# A nanobody against a RelE/ParE toxin

The target is a type II toxin-antitoxin system RelE/ParE family toxin from Planctomycetales.

Target sequence: MSRRVSLTDRARRQLDDAAEWWSKNRSAEQAERWADLFTQAILDLGESAQRQPRARESKSLPIELRELLFGLGKKPSHRALFAIRPDQVVVYAIRHVSQSDVGIDDL

Starting nanobody, numbered sequentially along the chain: EVQLVESGGGVVQPGGSLRLSCVASRITLDIYINAWYRQTPGNQRDWLATIFPSGFKIYADSVKGRFTVSRDNAKNTVYLQMNSLRPEDTALYYCRDSSNGYWGQGTLVTVSS

Modelled complex:
């Protein structure tokens, strides 16, 4: 069972912002590698979304959020926050793991 | 079947310009990350430029300031504008859809005096 995966406009901007951070703070090559592999992991949610854990924020929100953790090294650097619909996976946010919890205004 | 088709390569003198195109069938380019690479014989593919979903762009140092990546979502096409070309830019140029792991067949650019 495979679902279409889409990003909200906010999640797209956050992906670009994270890539810019990597480019400025590490290298353009690491930004490209991070984004290439992270995007592949996000698109794989079409198959794997139900196996991802609930995000800690889910209790405080009117929708069930799950999270995909990703990093190039041993530890995750970023999380994609998403919800599962019958026919699609919607990614609402892409955040660094150290950022504060998302609230309704962040979605 | 998903395919990426590069075009626009050719022979140009040093200092010249070329614009490469990459047309994707059956995918939208506004959701995915698109990149350009090049390869010389006996070497690995070198990353050149990437355009992100909302338009942020990054470049390898070797081409920064000379090459510009862009995207036309209505045509499902990614472009590489190459200016101030040098003999060392001679290579087979590939586009890549990072989200699907596909490569195009390549388009040859030759820069010779």
């Amino acid at each position: 069972m495979s679902r279409r995966v889409s990003l909200t406009d906010r999640a797209r901007r956050q992906l670009d912002d994270a890539a810019e951070w990597w480019s400025k703070n590490r290298s353009a090559e690491q930004a490209e590698r991070w984004a290439d592999l992270f995007t592949q992991a996000i698109l794989d949610l079409g198959e794997s979304a139900q196996r991802q854990p609930r995000a800690r924020e889910s209790k405080s929100l009117p929708i069930e959020l799950r999270e995909l953790l990703f990093g190039l090294g041993k530890k995750p650097s970023h999380r994609a926050l998403f919800a599962i619909r019958p026919d699609q996976v919607v990614v609402y946010a892409i955040r660094h793991v150290s950022q504060s919890d998302v609230g309704i205004d962040d979605l | 079947e998903v395919q990426l088709v590069e075009s626009g390569g050719g022979v140009v003198q040093p200092g010249g310009s070329l614009r490469l195109s990459c047309v994707a069938s059956r995918i939208t380019l506004d959701i995915y990350i698109n990149a350009w690479y090049r390869q010389t014989p006996g070497n690995q593919r070198d990353w050149l430029a990437t355009i992100f979903p909302s338009g942020f762009k990054i470049y390898a140092d070797s081409v920064k300031g000379r090459f510009t990546v862009s995207r036309d979502n209505a045509k499902n096409t990614v472009y590489l504008q190459m200016n101030s070309l040098r003999p060392e830019d001679t290579a087979l140029y590939y586009c890549r859809d990072s989200s699907n792991g596909y490569w195009g067949q390549g388009t040859l650019v030759t820069v010779s005096s």

Every structure and binding outcome here comes from computation, and none has been measured.

## Side chains in CDR2 and CDR1

Round 1. Does F52W/F56M affect how the nanobody binds?

Prediction: It seems to, and binding weakens greatly. In the starting design, the first baseline, Phe52 rests against the target's Ala19 and Ala35. Phe56 lies along the target's Asp16, Ala19 and Glu20, and its backbone hydrogen-bonds to Asp16. The variant has no reliable pose, so neither swap can be singled out.

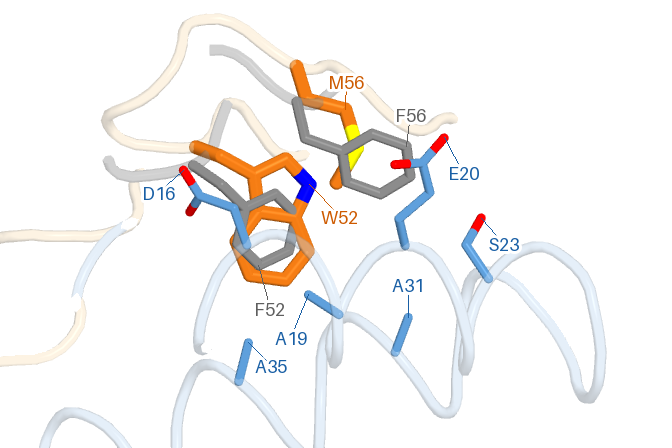
F52W/F56M near target Asp16, Ala19 and Glu20, with old side chains gray, new ones orange and target residues blue. Here and below, any dashes link polar atoms that lie close in one sampled model; the description keeps to bonds found in a majority of the models.

Round 2. Is F52R beneficial, detrimental or neutral?

Prediction: Detrimental. Arg52 forms a salt bridge to the target's Asp16 but gives up the packing on its alanines. The binder's Tyr37 and Ile58 also lose their hold on target Glu32. The new charge pair apparently cannot repay these losses.

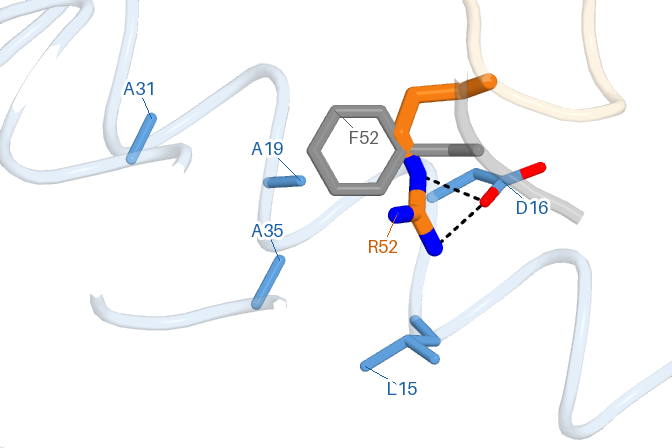
F52R near target Asp16, Ala19 and Ala35.

Round 3. Does F52Y leave affinity intact?

Prediction: No, it drops sharply. Tyr52 touches the target's Ala19 and Ala35 just as Phe52 does, so the contacts do not explain the drop. The added hydroxyl may be costly to bury beside nonpolar side chains.

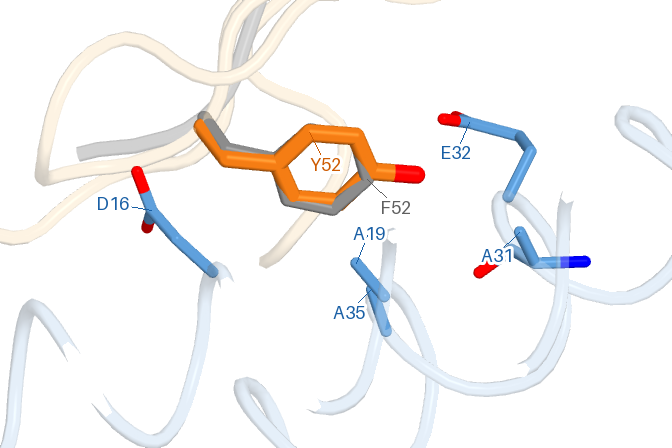
F52Y near target Ala19 and Ala35.

Round 4. Would D30F make binding worse or better?

Prediction: Neither. Asp30 in CDR1 only grazes the target's Arg12, and Phe30 finds no lasting partner. This position seems to contribute little, and the baseline stays.

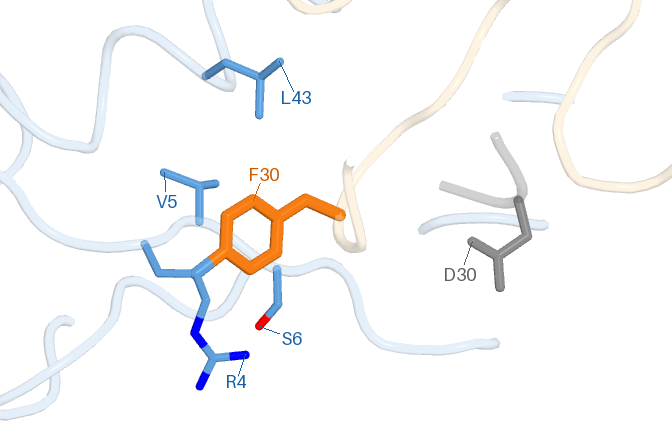
D30F near target Arg4, Val5 and Ser6, with the old binder overlaid on the new pose.

Round 5. Does F52E/I58T strengthen, weaken or preserve binding?

Prediction: It weakens binding greatly, by this estimate, and leaves no dependable pose. Ile58 normally packs against the target's Ala28, Ala31 and Glu32. Both swaps make nonpolar positions polar, and Glu52 would bring negative charge near target Asp16. Either could be responsible.

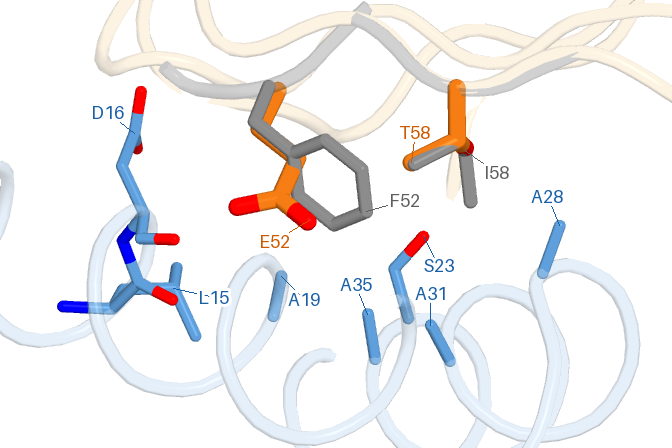
F52E/I58T near target Ala19, Ala28, Ala31 and Ala35, with the variant overlaid on the earlier pose.

Round 6. Does S54N/F56L help or harm binding?

Prediction: It harms binding badly. In the baseline, Ser54 and Phe56 both press on the target's Asp16 and hydrogen-bond to it through their backbones. The variant cannot be placed with confidence. A larger residue at 54 or the missing ring at 56 might unsettle this turn.

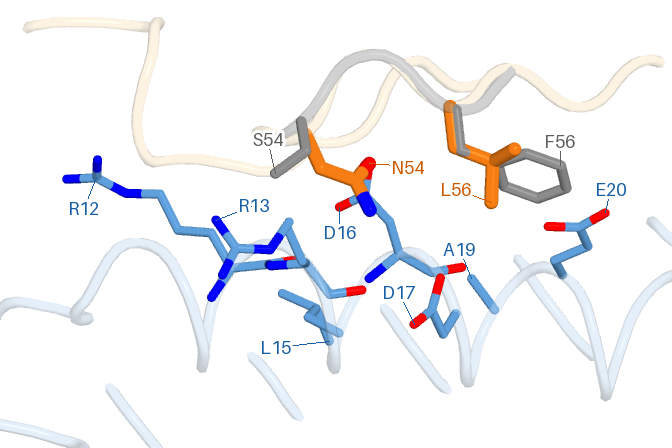
S54N/F56L near target Asp16, Ala19 and Glu20, with the variant overlaid on the earlier pose.

Round 7. Does F52S affect binding?

Prediction: It seems to, and binding weakens. Ser52 hydrogen-bonds to the target's Asp16 but no longer covers its alanines. The binder's Ser54 lets go of Asp16, and its Ser98 loses a hydrogen bond to target Asp36. As with arginine, a polar contact seems a poor substitute for nonpolar packing.

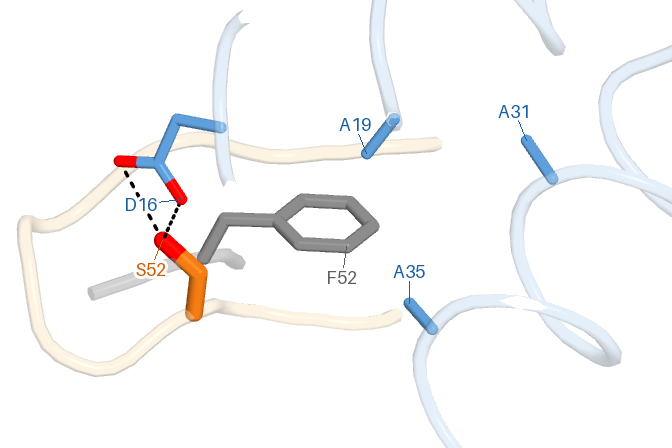
F52S near target Asp16, Ala19 and Ala35.

## The CDR2 turn and the CDR3 edge

Round 8. Which label fits S54A: beneficial, detrimental or neutral?

Prediction: Beneficial. Ala54 keeps the packing and backbone hydrogen bond to the target's Asp16 and now also touches its Arg13. A methyl group may sit more comfortably here than a hydroxyl. The gain comes even though binder Ser98 loosens from target Asp36 and binder Asp61 nears the like-charged target Glu29. S54A joins the baseline.

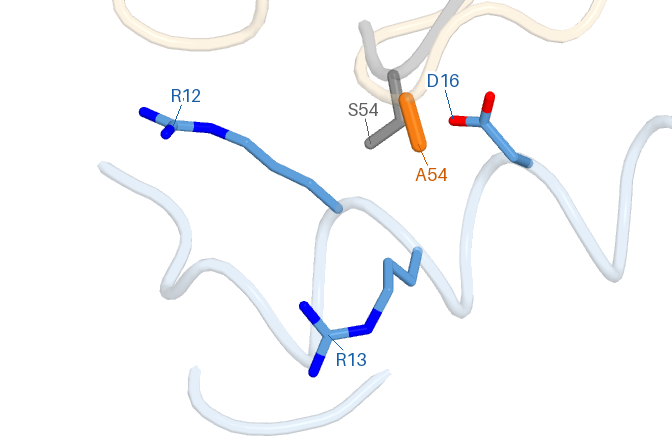
S54A near target Arg12, Arg13 and Asp16.

Round 9. Does S99V leave affinity intact?

Prediction: Yes, affinity is about the same. Ser99 in CDR3 leans on the target's Leu43, while Val99 only brushes it. The more hydrophobic side chain finds no extra packing and is not kept.

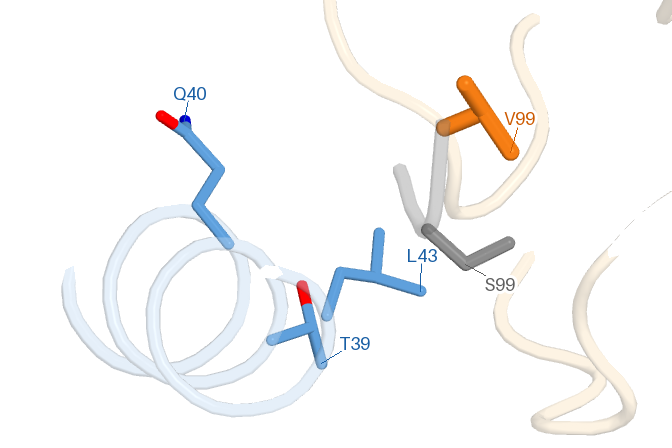
S99V near target Thr39, Gln40 and Leu43.

Round 10. With Ala54 in place, would F52Y make binding worse or better?

Prediction: Worse. Either ring contacts the target's Asp16, Ala19 and Ala35. The binder's Ile33 gains contact with target Thr39, while its Thr50 loses a hydrogen bond to target Glu32. Tyrosine fares poorly on both baselines, which again suggests an unwelcome hydroxyl.

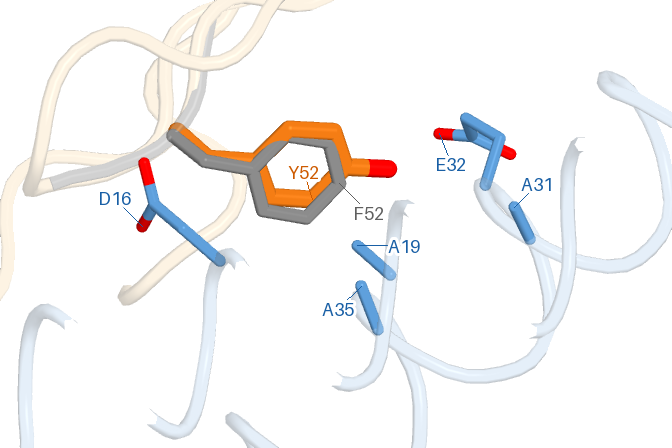
F52Y near target Asp16, Ala19, Glu32 and Ala35.

Round 11. At a best estimate, does A54N/G55N strengthen, weaken or preserve binding?

Prediction: It weakens binding greatly. The baseline's Ala54 and Gly55 both make backbone hydrogen bonds to the target's Asp16. The variant adopts a different pose, with Asn54 bonded to the backbone of target Pro62 and Asn55 lacking a stable contact. The original fit may need small residues in this turn.

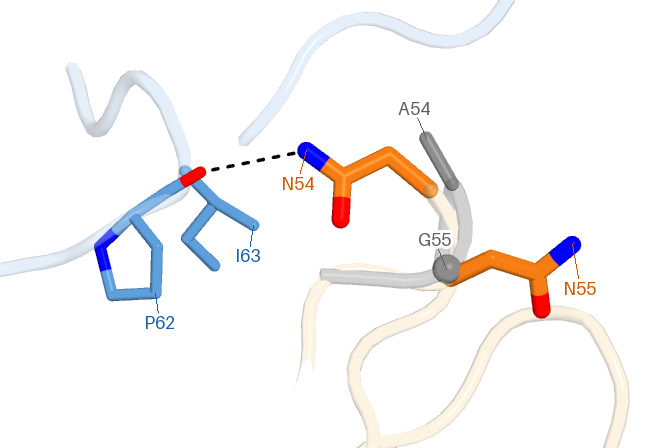
A54N/G55N near target Pro62 and Ile63, with the old binder overlaid on the new pose.

## Across the three loops

Round 12. Does I31F/T50M help or harm binding?

Prediction: Neither, really. Phe31 keeps the contacts of Ile31 with the target's Leu7, Thr39 and Leu43 and also reaches its Arg12. Met50 packs against target Glu32, where Thr50 made a hydrogen bond, and binder Ile58 slips off target Ala28. Gains and losses may cancel, and the baseline stays.

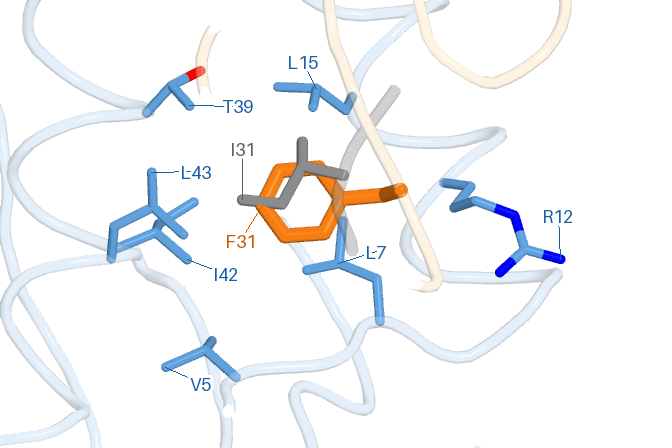
I31F near target Leu7, Arg12, Thr39 and Leu43.

Round 13. Does F56N/I58L affect binding?

Prediction: It seems to, and binding weakens severely, with no trustworthy pose. Phe56 spans the target's Asp16, Ala19, Glu20 and Ser23, a surface asparagine is probably too small to cover. Leucine also changes the shape that Ile58 presents to target Ala28, Ala31 and Glu32, so the cause remains open.

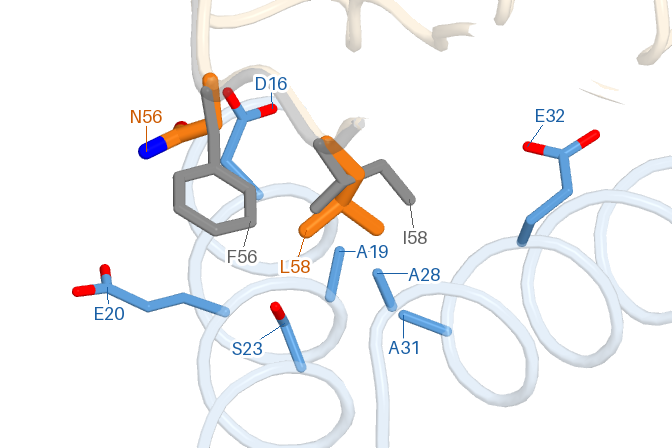
F56N/I58L near target Ala19, Glu20, Ala28 and Ala31, with the variant overlaid on the earlier pose.

Round 14. Is S98T/G101P beneficial, detrimental or neutral?

Prediction: Neutral. Ser98 only skims the target's Glu32, Asp36 and Thr39, and Thr98 settles against Thr39. Neither glycine nor proline at binder position 101 engages the target steadily. So modest a change seems to add little, and neither swap is kept.

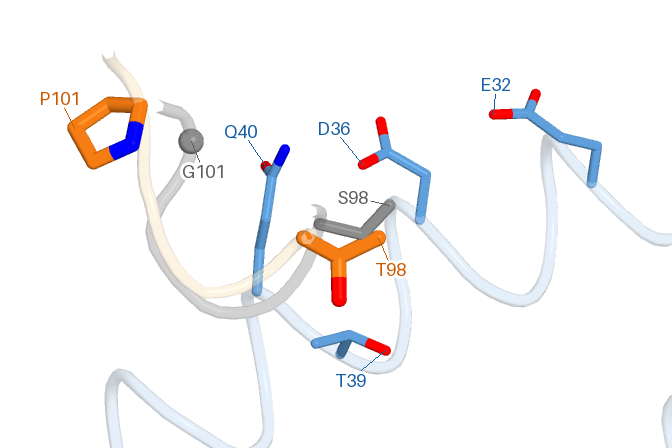
S98T/G101P near target Glu32, Asp36 and Thr39.

Round 15. Does A35E/G55L leave affinity intact?

Prediction: No, it falls steeply, and no convincing pose emerges. The binder's Ala35 sits at the edge of contact with target Glu32, so a glutamate there could be repelled. Leucine in place of Gly55 could strain the turn that bonds to target Asp16. The pairing leaves both explanations possible.

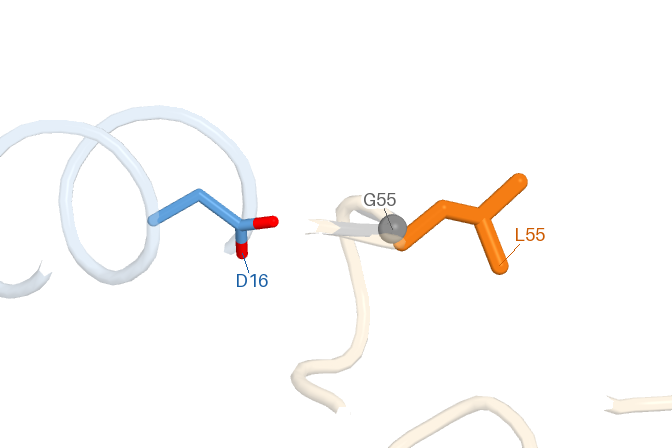
G55L near target Asp16, with the variant overlaid on the earlier pose.

Round 16. Would F52Y/A54G make binding worse or better?

Prediction: Much worse. Tyr52 keeps the contacts of Phe52. Gly54 retains the backbone bond to the target's Asp16 but no longer packs on it or on Arg13, and binder Tyr32 loses touch with target Arg12. F52Y alone costs less on this baseline, which suggests that the methyl of Ala54 matters.

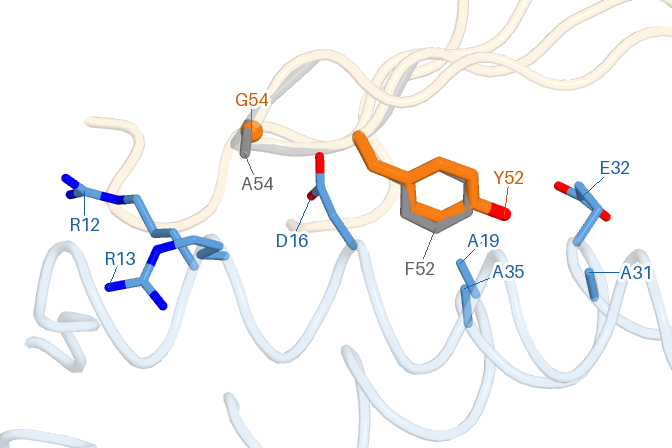
F52Y/A54G near target Arg13, Asp16, Ala19 and Ala35.

Round 17. Does F52L/S98Y strengthen, weaken or preserve binding?

Prediction: It strengthens binding, by this estimate. Leu52 stays against the target's Asp16 and Ala19 but releases its Ala35. Tyr98 covers that alanine, packs on target Glu32 and Asp36, and hydrogen-bonds to Glu32, far more than Ser98 manages. Binder Thr50 loses its bond to Glu32, and binder Asp61 moves away from target Glu29. The swaps may be complementary, but neither is tested alone. Both join the baseline.

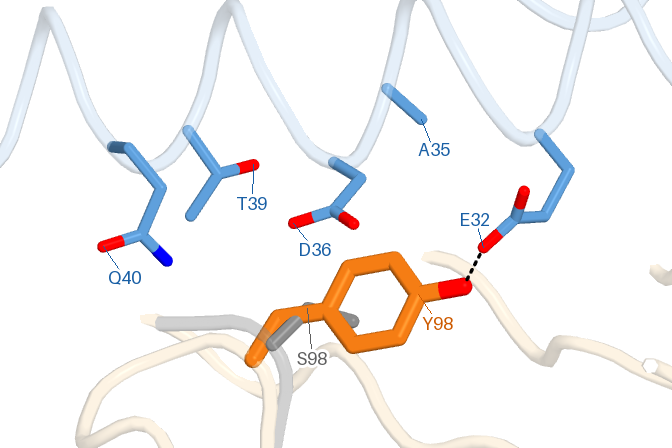
S98Y near target Glu32, Ala35 and Asp36.

## What the target asks of a binder

The best design carries F52L/S54A/S98Y. It is predicted to bind far better than the starting nanobody, with a confidently modelled interface.

Final sequence: EVQLVESGGGVVQPGGSLRLSCVASRITLDIYINAWYRQTPGNQRDWLATILPAGFKIYADSVKGRFTVSRDNAKNTVYLQMNSLRPEDTALYYCRDYSNGYWGQGTLVTVSS

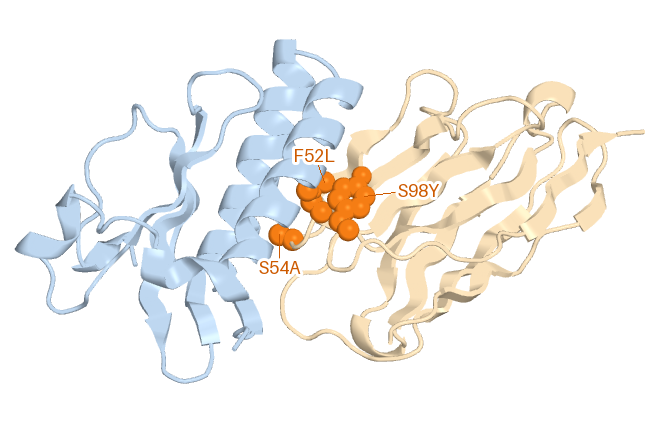
The final complex, with the target pale blue, the binder pale orange and the side chains that differ from the start as orange spheres.

The predictions favor a compact CDR2 turn whose backbone at 54, 55 and 56 hydrogen-bonds to the target's Asp16. Alanine does best at 54, and glycine remains at 55. Around the turn, they favor nonpolar side chains against the target's helices: phenylalanine at 52, or leucine when paired with Tyr98, along with Phe56 and Ile58. The evidence for keeping 55, 56 and 58 comes only from paired swaps.

The modelled interface also uses the target's acidic residues. The binder's Tyr37 and Tyr98 hydrogen-bond to Glu32, its Arg96 forms a salt bridge with Asp36, and its Trp47 lies over Ala28, Glu29 and Glu32. Binder Ile31 covers target Leu7 and Leu43. The swaps tried at binder positions 30, 31, 50, 99 and 101 change little, although Asp30 pairs with target Arg4 in the final model.

The predictions argue against polar or charged side chains at 52, including tyrosine, and against bulk in the turn. They also suggest avoiding the loss of the ring at 56 and new negative charge facing this acidic surface.